Researcher: The surface this nanobody covers is a patch of loops and helices on a thioredoxin domain-containing protein from Bacteroidota.

The target is: MNIKLVNFEQLKPAYINNDDVLYVVNFWATWCGPCVKELPHFMEVYEEFKSNKKFKMILVSLDDSDNLETAVKSFIVRMNLKGEIYLLDDIKKMNEWIPAVNKDWSGSIPATLVIKNGQTLSFDSRELSKNELIERIEKYL

The starting nanobody is: DVQLQESGGGLVQAGGSLRLSCAASGSSISDLNPGWWRQAPGKEREFVARIFFGRATFLADSVKGRFTISIDSAENTLALQMNRLKPEDTAVYYCFAEGRDDYWGQGTQVTVSS

Predicted complex (target, then binder):
Amino acid sequence: MNIKLVNFEQLKPAYINNDDVLYVVNFWATWCGPCVKELPHFMEVYEEFKSNKKFKMILVSLDDSDNLETAVKSFIVRMNLKGEIYLLDDIKKMNEWIPAVNKDWSGSIPATLVIKNGQTLSFDSRELSKNELIERIEKYL
Amino acid sequence: DVQLQESGGGLVQAGGSLRLSCAASGSSISDLNPGWWRQAPGKEREFVARIFFGRATFLADSVKGRFTISIDSAENTLALQMNRLKPEDTAVYYCFAEGRDDYWGQGTQVTVSS
Repeated sequence: MNIKLVNFEQLKPAYINNDDVLYVVNFWATWCGPCVKELPHFMEVYEEFKSNKKFKMILVSLDDSDNLETAVKSFIVRMNLKGEIYLLDDIKKMNEWIPAVNKDWSGSIPATLVIKNGQTLSFDSRELSKNELIERIEKYL
Repeated sequence: DVQLQESGGGLVQAGGSLRLSCAASGSSISDLNPGWWRQAPGKEREFVARIFFGRATFLADSVKGRFTISIDSAENTLALQMNRLKPEDTAVYYCFAEGRDDYWGQGTQVTVSS
């Protein structure tokens, strides 16, 4: 299991690329109950679409980085999280990166960004059902 | 279980100030990434301000420089200091916190007269 500790400048190249790939970027944390409820749906969708070279799923934890080796890694194992996984630790620049992810985003999680070639296609700052997630992927894939 | 109760709303003249308070029970508020949202008549609820990890503040552009958010750990309360109020700030203000669930207060009315 590989999770990378990153600041926002290090995170951006994970999903801001001019490669015609549809990126599904989900922001979550171990303490977030609605995130726990939706992540199994995201993993089902990941398994369905992972063989498509034009699809990529990025999971970004907003947990305190002090908990990386404990709560975060154990959660990833327990929830069987797959895809590219990052812990975003950039507390000092939250006023910069939160609006850079999406204008008017409060930083509330779960949140899901669908993006291609650096262009935001949808942003949802709420729990998504499996069908709602599939709808967004199929619309833009 | 976490409960949030707002206070401090009221009627104020444009240019005036108000201080909202949110008392938390059931958990330490600094562990919950708390904040304020507001809803004006006929509009969707919108973000105002938050504190992350008990220290990192984030404010909506529309209130930057006028509003200040803080935590009083001893009283387990979240505060919103609102200065240079405008009629556009008129709304019901809701205390919000993220934890095992999303927690909302019942809201407090702020009315800014011209």

How do they meet?

Modeller: The structures and binding effects here are all inferred by computation, not observed. Numbering runs sequentially along each chain, without an antibody scheme. The binder's CDR2 covers target Ile91, Met94, Asn95 and Ile98, its framework meets target Ser106, and CDR3 reaches target Trp31, Gly33 and Ser108.

Researcher: The first step is Arg100→Gln in CDR3, where the backbone hydrogen-bonds to target Trp31 and Gly33. What happens?

Modeller: Predicted binding is about the same, so the starting design remains the baseline. Glutamine only grazes those residues and target Pro34, suggesting that the lost bonds contribute little.

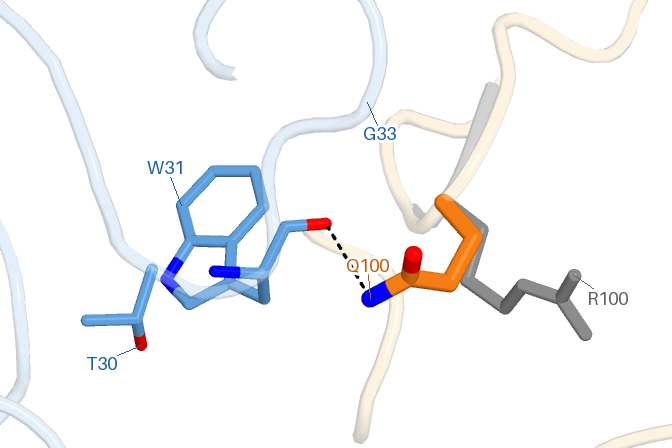
Arg100→Gln, with the old side chain gray, the new one orange, and target Thr30, Trp31 and Gly33 blue. Each close-up shows one of several predicted models, with close polar atoms joined by dashes; only those that persist from model to model count as bonds in the text.

Researcher: What about Phe53→Arg in CDR2? The ring rests against target Asp64, Ile91 and Met94.

Modeller: This change is predicted to improve binding and joins the baseline. Arginine still contacts Asp64 and Ile91, forms a salt bridge with target Asp89, and hydrogen-bonds to the target backbone at Leu62 and Asp63. Binder Gly99 also gains a backbone bond to target Gly33. A positive charge probably suits this acidic edge.

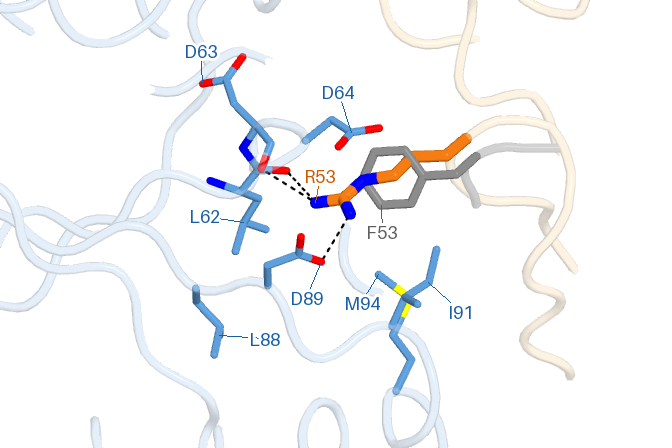
Phe53→Arg beside target Leu62, Asp63, Asp64 and Asp89.

Researcher: And Phe52→Val + Leu59→Glu? In CDR2, Phe52 lies against target Met94 and Ile98, while Leu59 brushes target Asn95.

Modeller: The pair is predicted to weaken binding greatly and is dropped. No reliable bound arrangement emerges. Shrinking a hydrophobic contact or adding a charge could be responsible.

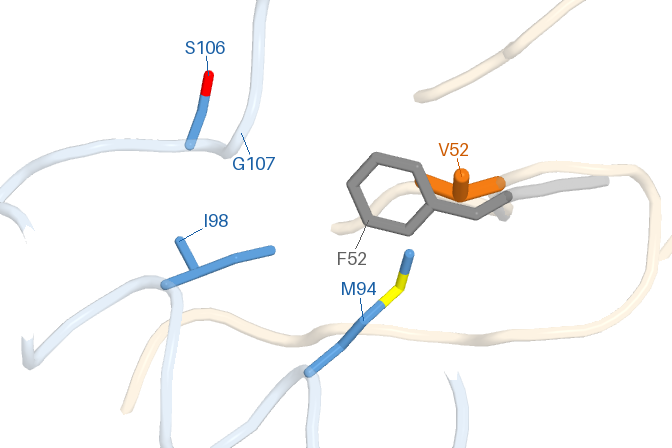
Phe52→Val, overlaid on the earlier design's pose, near target Met94, Ile98, Ser106 and Gly107.

Researcher: Take Phe52→Tyr + Glu98→Trp. Phe52 has those same contacts, and CDR3's Glu98 touches target Trp31 and Ser108 and hydrogen-bonds to the backbone of target Ile109.

Modeller: This is predicted to impair binding severely, so the baseline stands. The binder cannot be placed with confidence. The larger side chains may crowd the interface, but their effects cannot be separated.

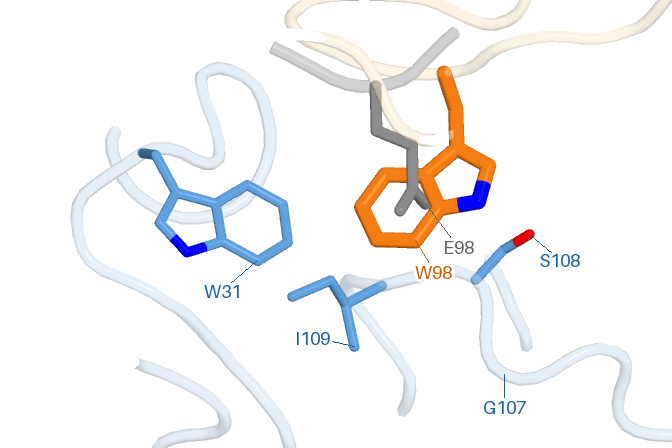
Glu98→Trp with target Trp31, Gly107, Ser108 and Ile109.

Researcher: What does Arg100→Ser do? Here the arginine's backbone bonds to target Gly33.

Modeller: It leaves predicted binding essentially unchanged and is not kept. Serine skims target Trp31, Gly33 and Pro34, as glutamine does, so this side chain seems peripheral.

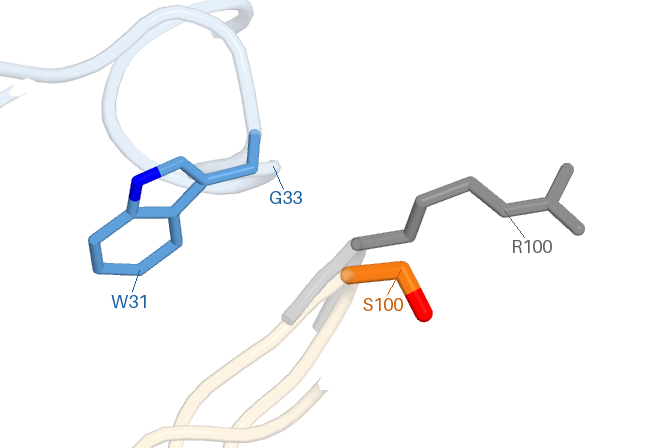
Arg100→Ser next to target Trp31 and Gly33.

Researcher: Next is Ala56→Gly + Phe96→Gln. Ala56 in CDR2 contacts target Ile91, and Phe96 in CDR3 just reaches target Ser108.

Modeller: Together they are predicted to strengthen binding greatly, and both carry forward. Gly56 grazes target Ile91 and Met94, while Gln96 has no lasting target contact. Binder Arg55 gains a salt bridge to target Asp64, and binder Glu98 gains a hydrogen bond to Ser108 but leaves target Trp31. Binder Arg53 loses target Asp89 and Ile91. The loops may settle differently, though the contacts do not explain so large a gain.

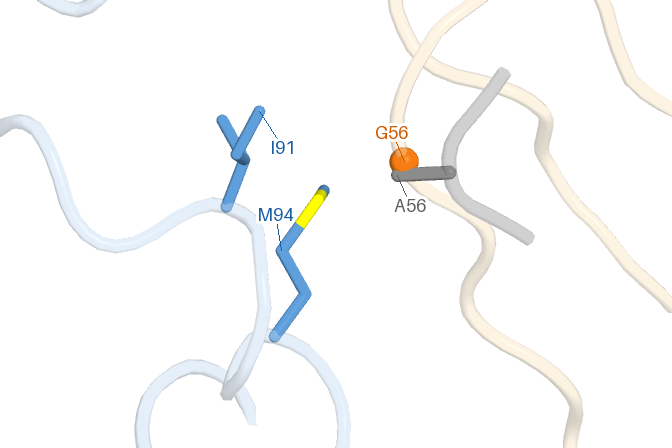
Ala56→Gly beside target Ile91 and Met94.

Researcher: How about Arg53→Lys + Gly99→Trp? Arg53 now only brushes target Trp31, and Gly99 in CDR3 shares a backbone bond with target Gly33.

Modeller: They are predicted to weaken binding, and neither stays. Lysine finds no steady partner, and tryptophan leans on Trp31 without the Gly33 bond. That packing may not repay what is lost.

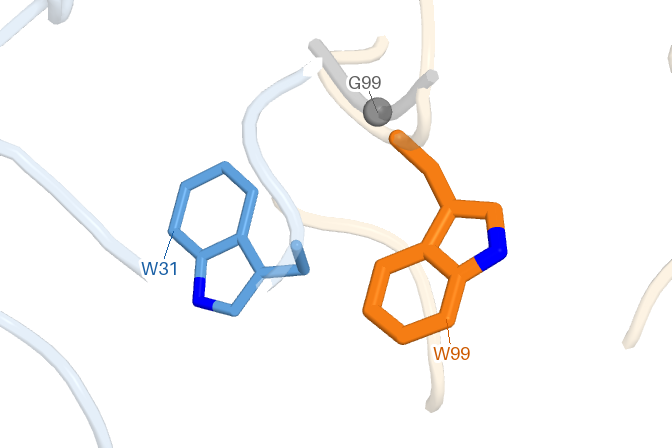
Gly99→Trp with target Trp31.

Researcher: Consider Asn33→Tyr + Glu98→Gln. Asn33 in CDR1 touches target Trp31, while Glu98 contacts and hydrogen-bonds to target Ser108.

Modeller: This step is predicted to improve binding by a wide margin and becomes the baseline. Tyr33 lies against target Trp31 and Gly107, bonding to the latter's backbone. Gln98 stays against Ser108 and bonds to the backbone of target Ile109. Binder Phe52 gains target Ile91, and binder Arg53 forms a salt bridge with target Asp64. Aromatic packing and a neutral amide that is easier to bury could both help.

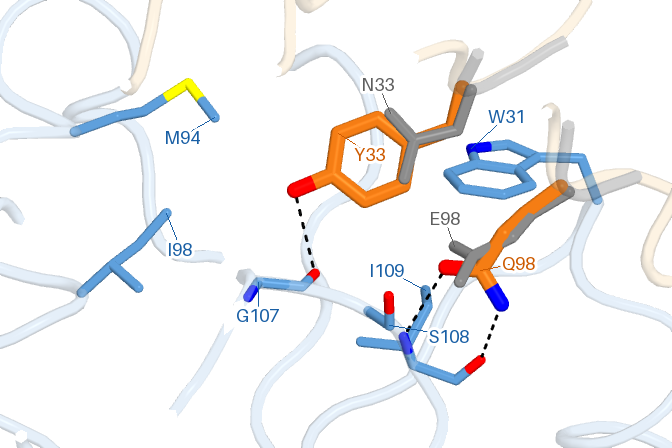
Asn33→Tyr + Glu98→Gln among target Trp31, Gly107, Ser108 and Ile109.

Researcher: And Arg53→Trp + Phe58→Tyr? Arg53 has that salt bridge, and CDR2's Phe58 covers target Met94, Asn95, Ile98, Pro99 and Ser106.

Modeller: The combination is predicted to impair binding and is set aside. Trp53 contacts target Trp31, Asp63 and Asp64 and bonds to the backbone of target Leu62. Tyr58 keeps the ring's contacts and bonds to the backbone of target Trp105. Losing the salt bridge, along with binder Phe52's contact with target Ile91, may outweigh these additions.

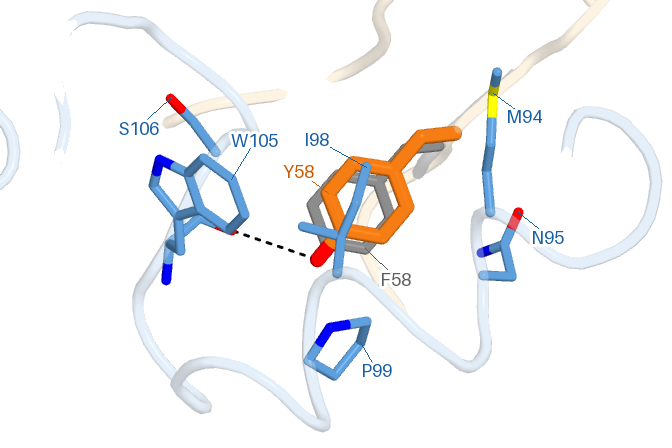
Phe58→Tyr amid target Asn95, Ile98, Pro99 and Trp105.

Researcher: What of Arg55→Asp + Gly99→Ala? Arg55 in CDR2 rests on target Ile91, and Gly99 bonds to target Gly33.

Modeller: Predicted binding holds level, and the baseline stays. Both contacts persist, suggesting room for a methyl group at 99 and little need for positive charge at 55.

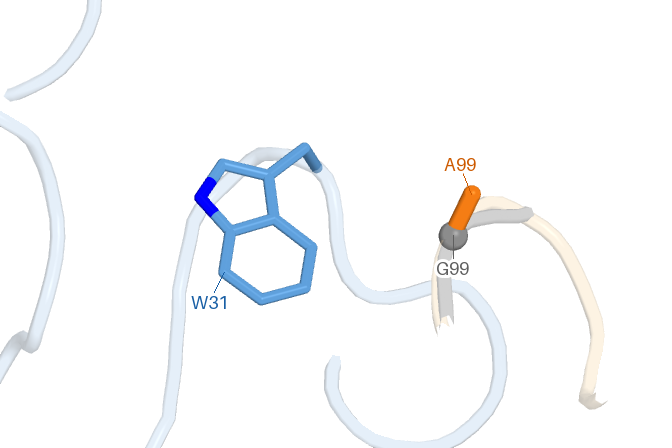
Gly99→Ala near target Trp31.

Researcher: Then Tyr33→Ser + Arg100→Glu? Tyr33 engages target Trp31 and Gly107, while Arg100 skims target Trp31, Gly33 and Pro34.

Modeller: These changes are predicted to weaken binding and are discarded. Serine keeps Trp31 but loses Gly107, and Glu100 remains marginal. Binder Arg50, Arg53 and Arg55 gain packing, but Arg53's salt bridge and Phe52's contact with target Ile91 disappear. Since position 100 tolerates other changes, losing tyrosine is the likelier cause, though the negative charge may contribute.

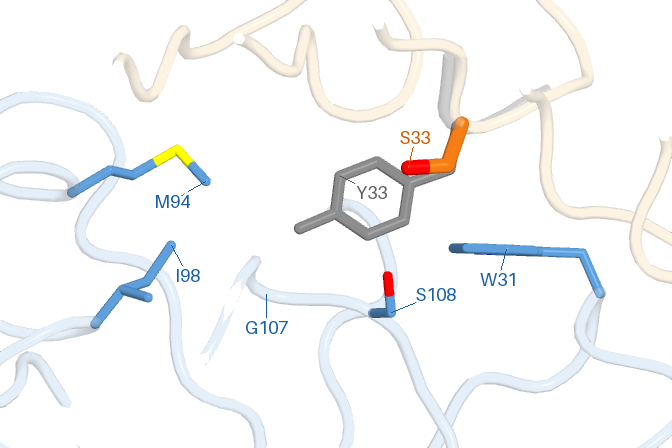
Tyr33→Ser beside target Trp31, Gly107 and Ser108.

Researcher: What about Tyr33→Arg + Phe58→Trp? Tyr33 has those same partners, and Phe58 spans the target's Met94 helix and Ser106.

Modeller: The pair is predicted to impair binding sharply, leaving the baseline in place. There is no dependable pose to inspect. Arginine may replace the ring poorly, or tryptophan may be too bulky.

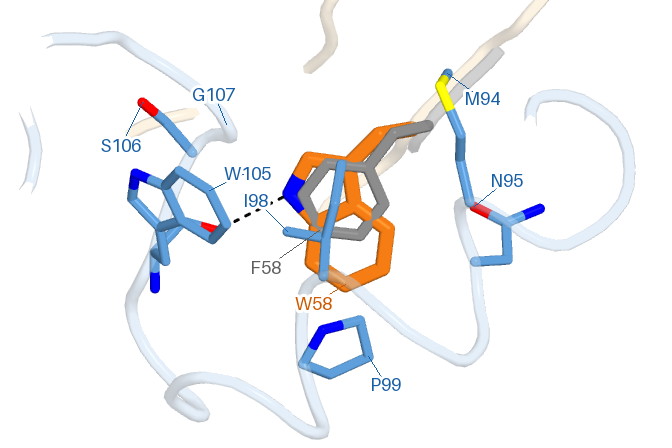
Phe58→Trp with target Met94, Ile98, Pro99 and Ser106.

Researcher: And Thr57→Leu, where CDR2's backbone hydrogen-bonds to target Asn95?

Modeller: Little difference in binding is predicted, so threonine stays. Leucine lightly touches target Ile91, Met94 and Asn95 without that bond, which appears dispensable.

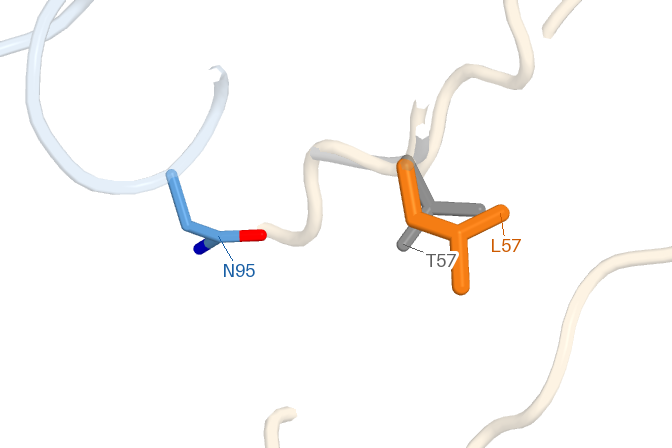
Thr57→Leu next to target Asn95.

Researcher: Take Arg50→Leu + Phe58→Tyr. Arg50 in CDR2 hydrogen-bonds to target Ser108 and the backbone of target Ser106, and Phe58 sits as before.

Modeller: This step is predicted to weaken binding greatly and is not adopted. Leucine loses both bonds and only grazes target Met94, Ser106 and Gly107. Tyr58 retains the ring's packing, while binder Tyr33 stops packing against Gly107. The missing arginine bonds plausibly matter most, but neither change appears alone.

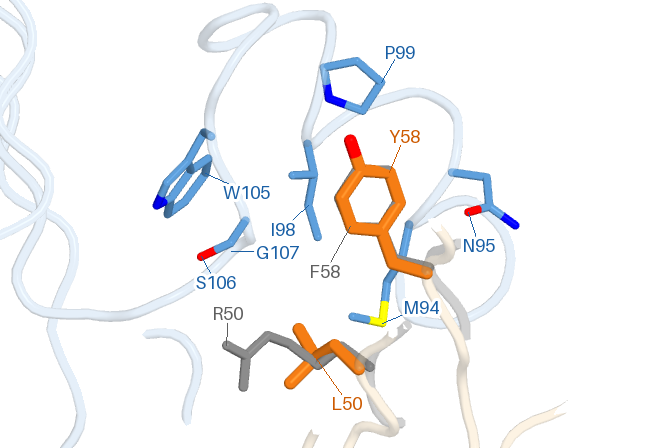
Arg50→Leu + Phe58→Tyr among target Met94, Ile98, Ser106 and Gly107.

Researcher: What does Phe58→Leu do, given the ring's contacts with that helix and target Ser106?

Modeller: Binding is predicted to stay much the same, so phenylalanine remains. Leucine keeps every partner except target Met94. Binder Phe52 gains target Trp31, while binder Thr57 and Leu59 lose their backbone bonds to target Asn95. Hydrophobic packing seems sufficient here without a ring.

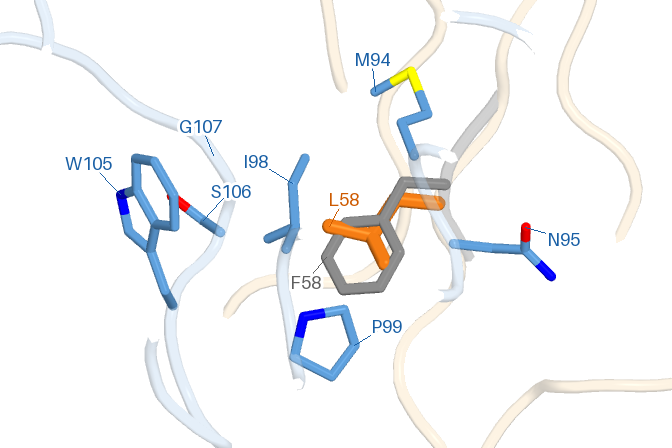
Phe58→Leu amid target Met94, Asn95, Ile98, Pro99 and Ser106.

Researcher: Which design comes out best overall?

Modeller: The one carrying Asn33→Tyr + Phe53→Arg + Ala56→Gly + Phe96→Gln + Glu98→Gln. These are predicted to strengthen binding greatly over the start, with a confidently modelled interface.

Its sequence is: DVQLQESGGGLVQAGGSLRLSCAASGSSISDLYPGWWRQAPGKEREFVARIFRGRGTFLADSVKGRFTISIDSAENTLALQMNRLKPEDTAVYYCQAQGRDDYWGQGTQVTVSS

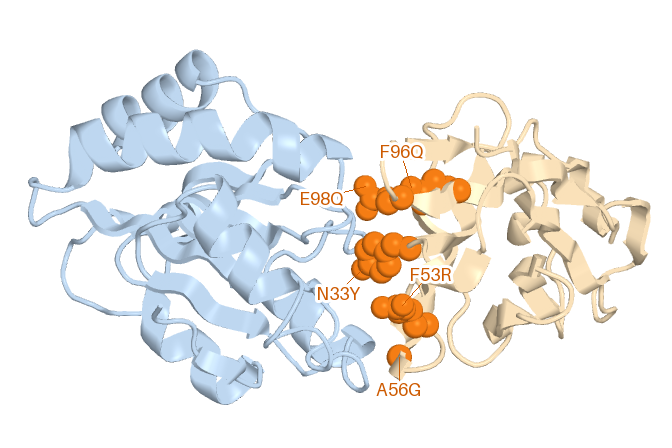
The whole final complex, with the target pale blue, the binder pale orange and side chains that differ from the start as orange spheres.

Researcher: So what does this target want from a binder?

Modeller: The predictions favor hydrogen-bonding partners for the target's Ser106 to Ile109 loop, supplied by binder Tyr33, Arg50 and Gln98, with Tyr33 also covering target Trp31 and framework Trp37 and Phe47 against Ser106. They favor hydrophobic side chains over the target's Met94 helix, namely phenylalanine at binder 52 and phenylalanine or leucine at 58, plus arginine at 53 facing the acidic edge. Binder Gly56 and Gln96 are favored as a pair, and a small residue at 99 preserves the backbone bond to target Gly33. Binder positions 55, 57 and 100 look tolerant.

The predictions discourage replacing binder Tyr33, Arg50 or Phe52, or adding bulk at 53, 58, 98 or 99, although each of those warnings rests on paired changes.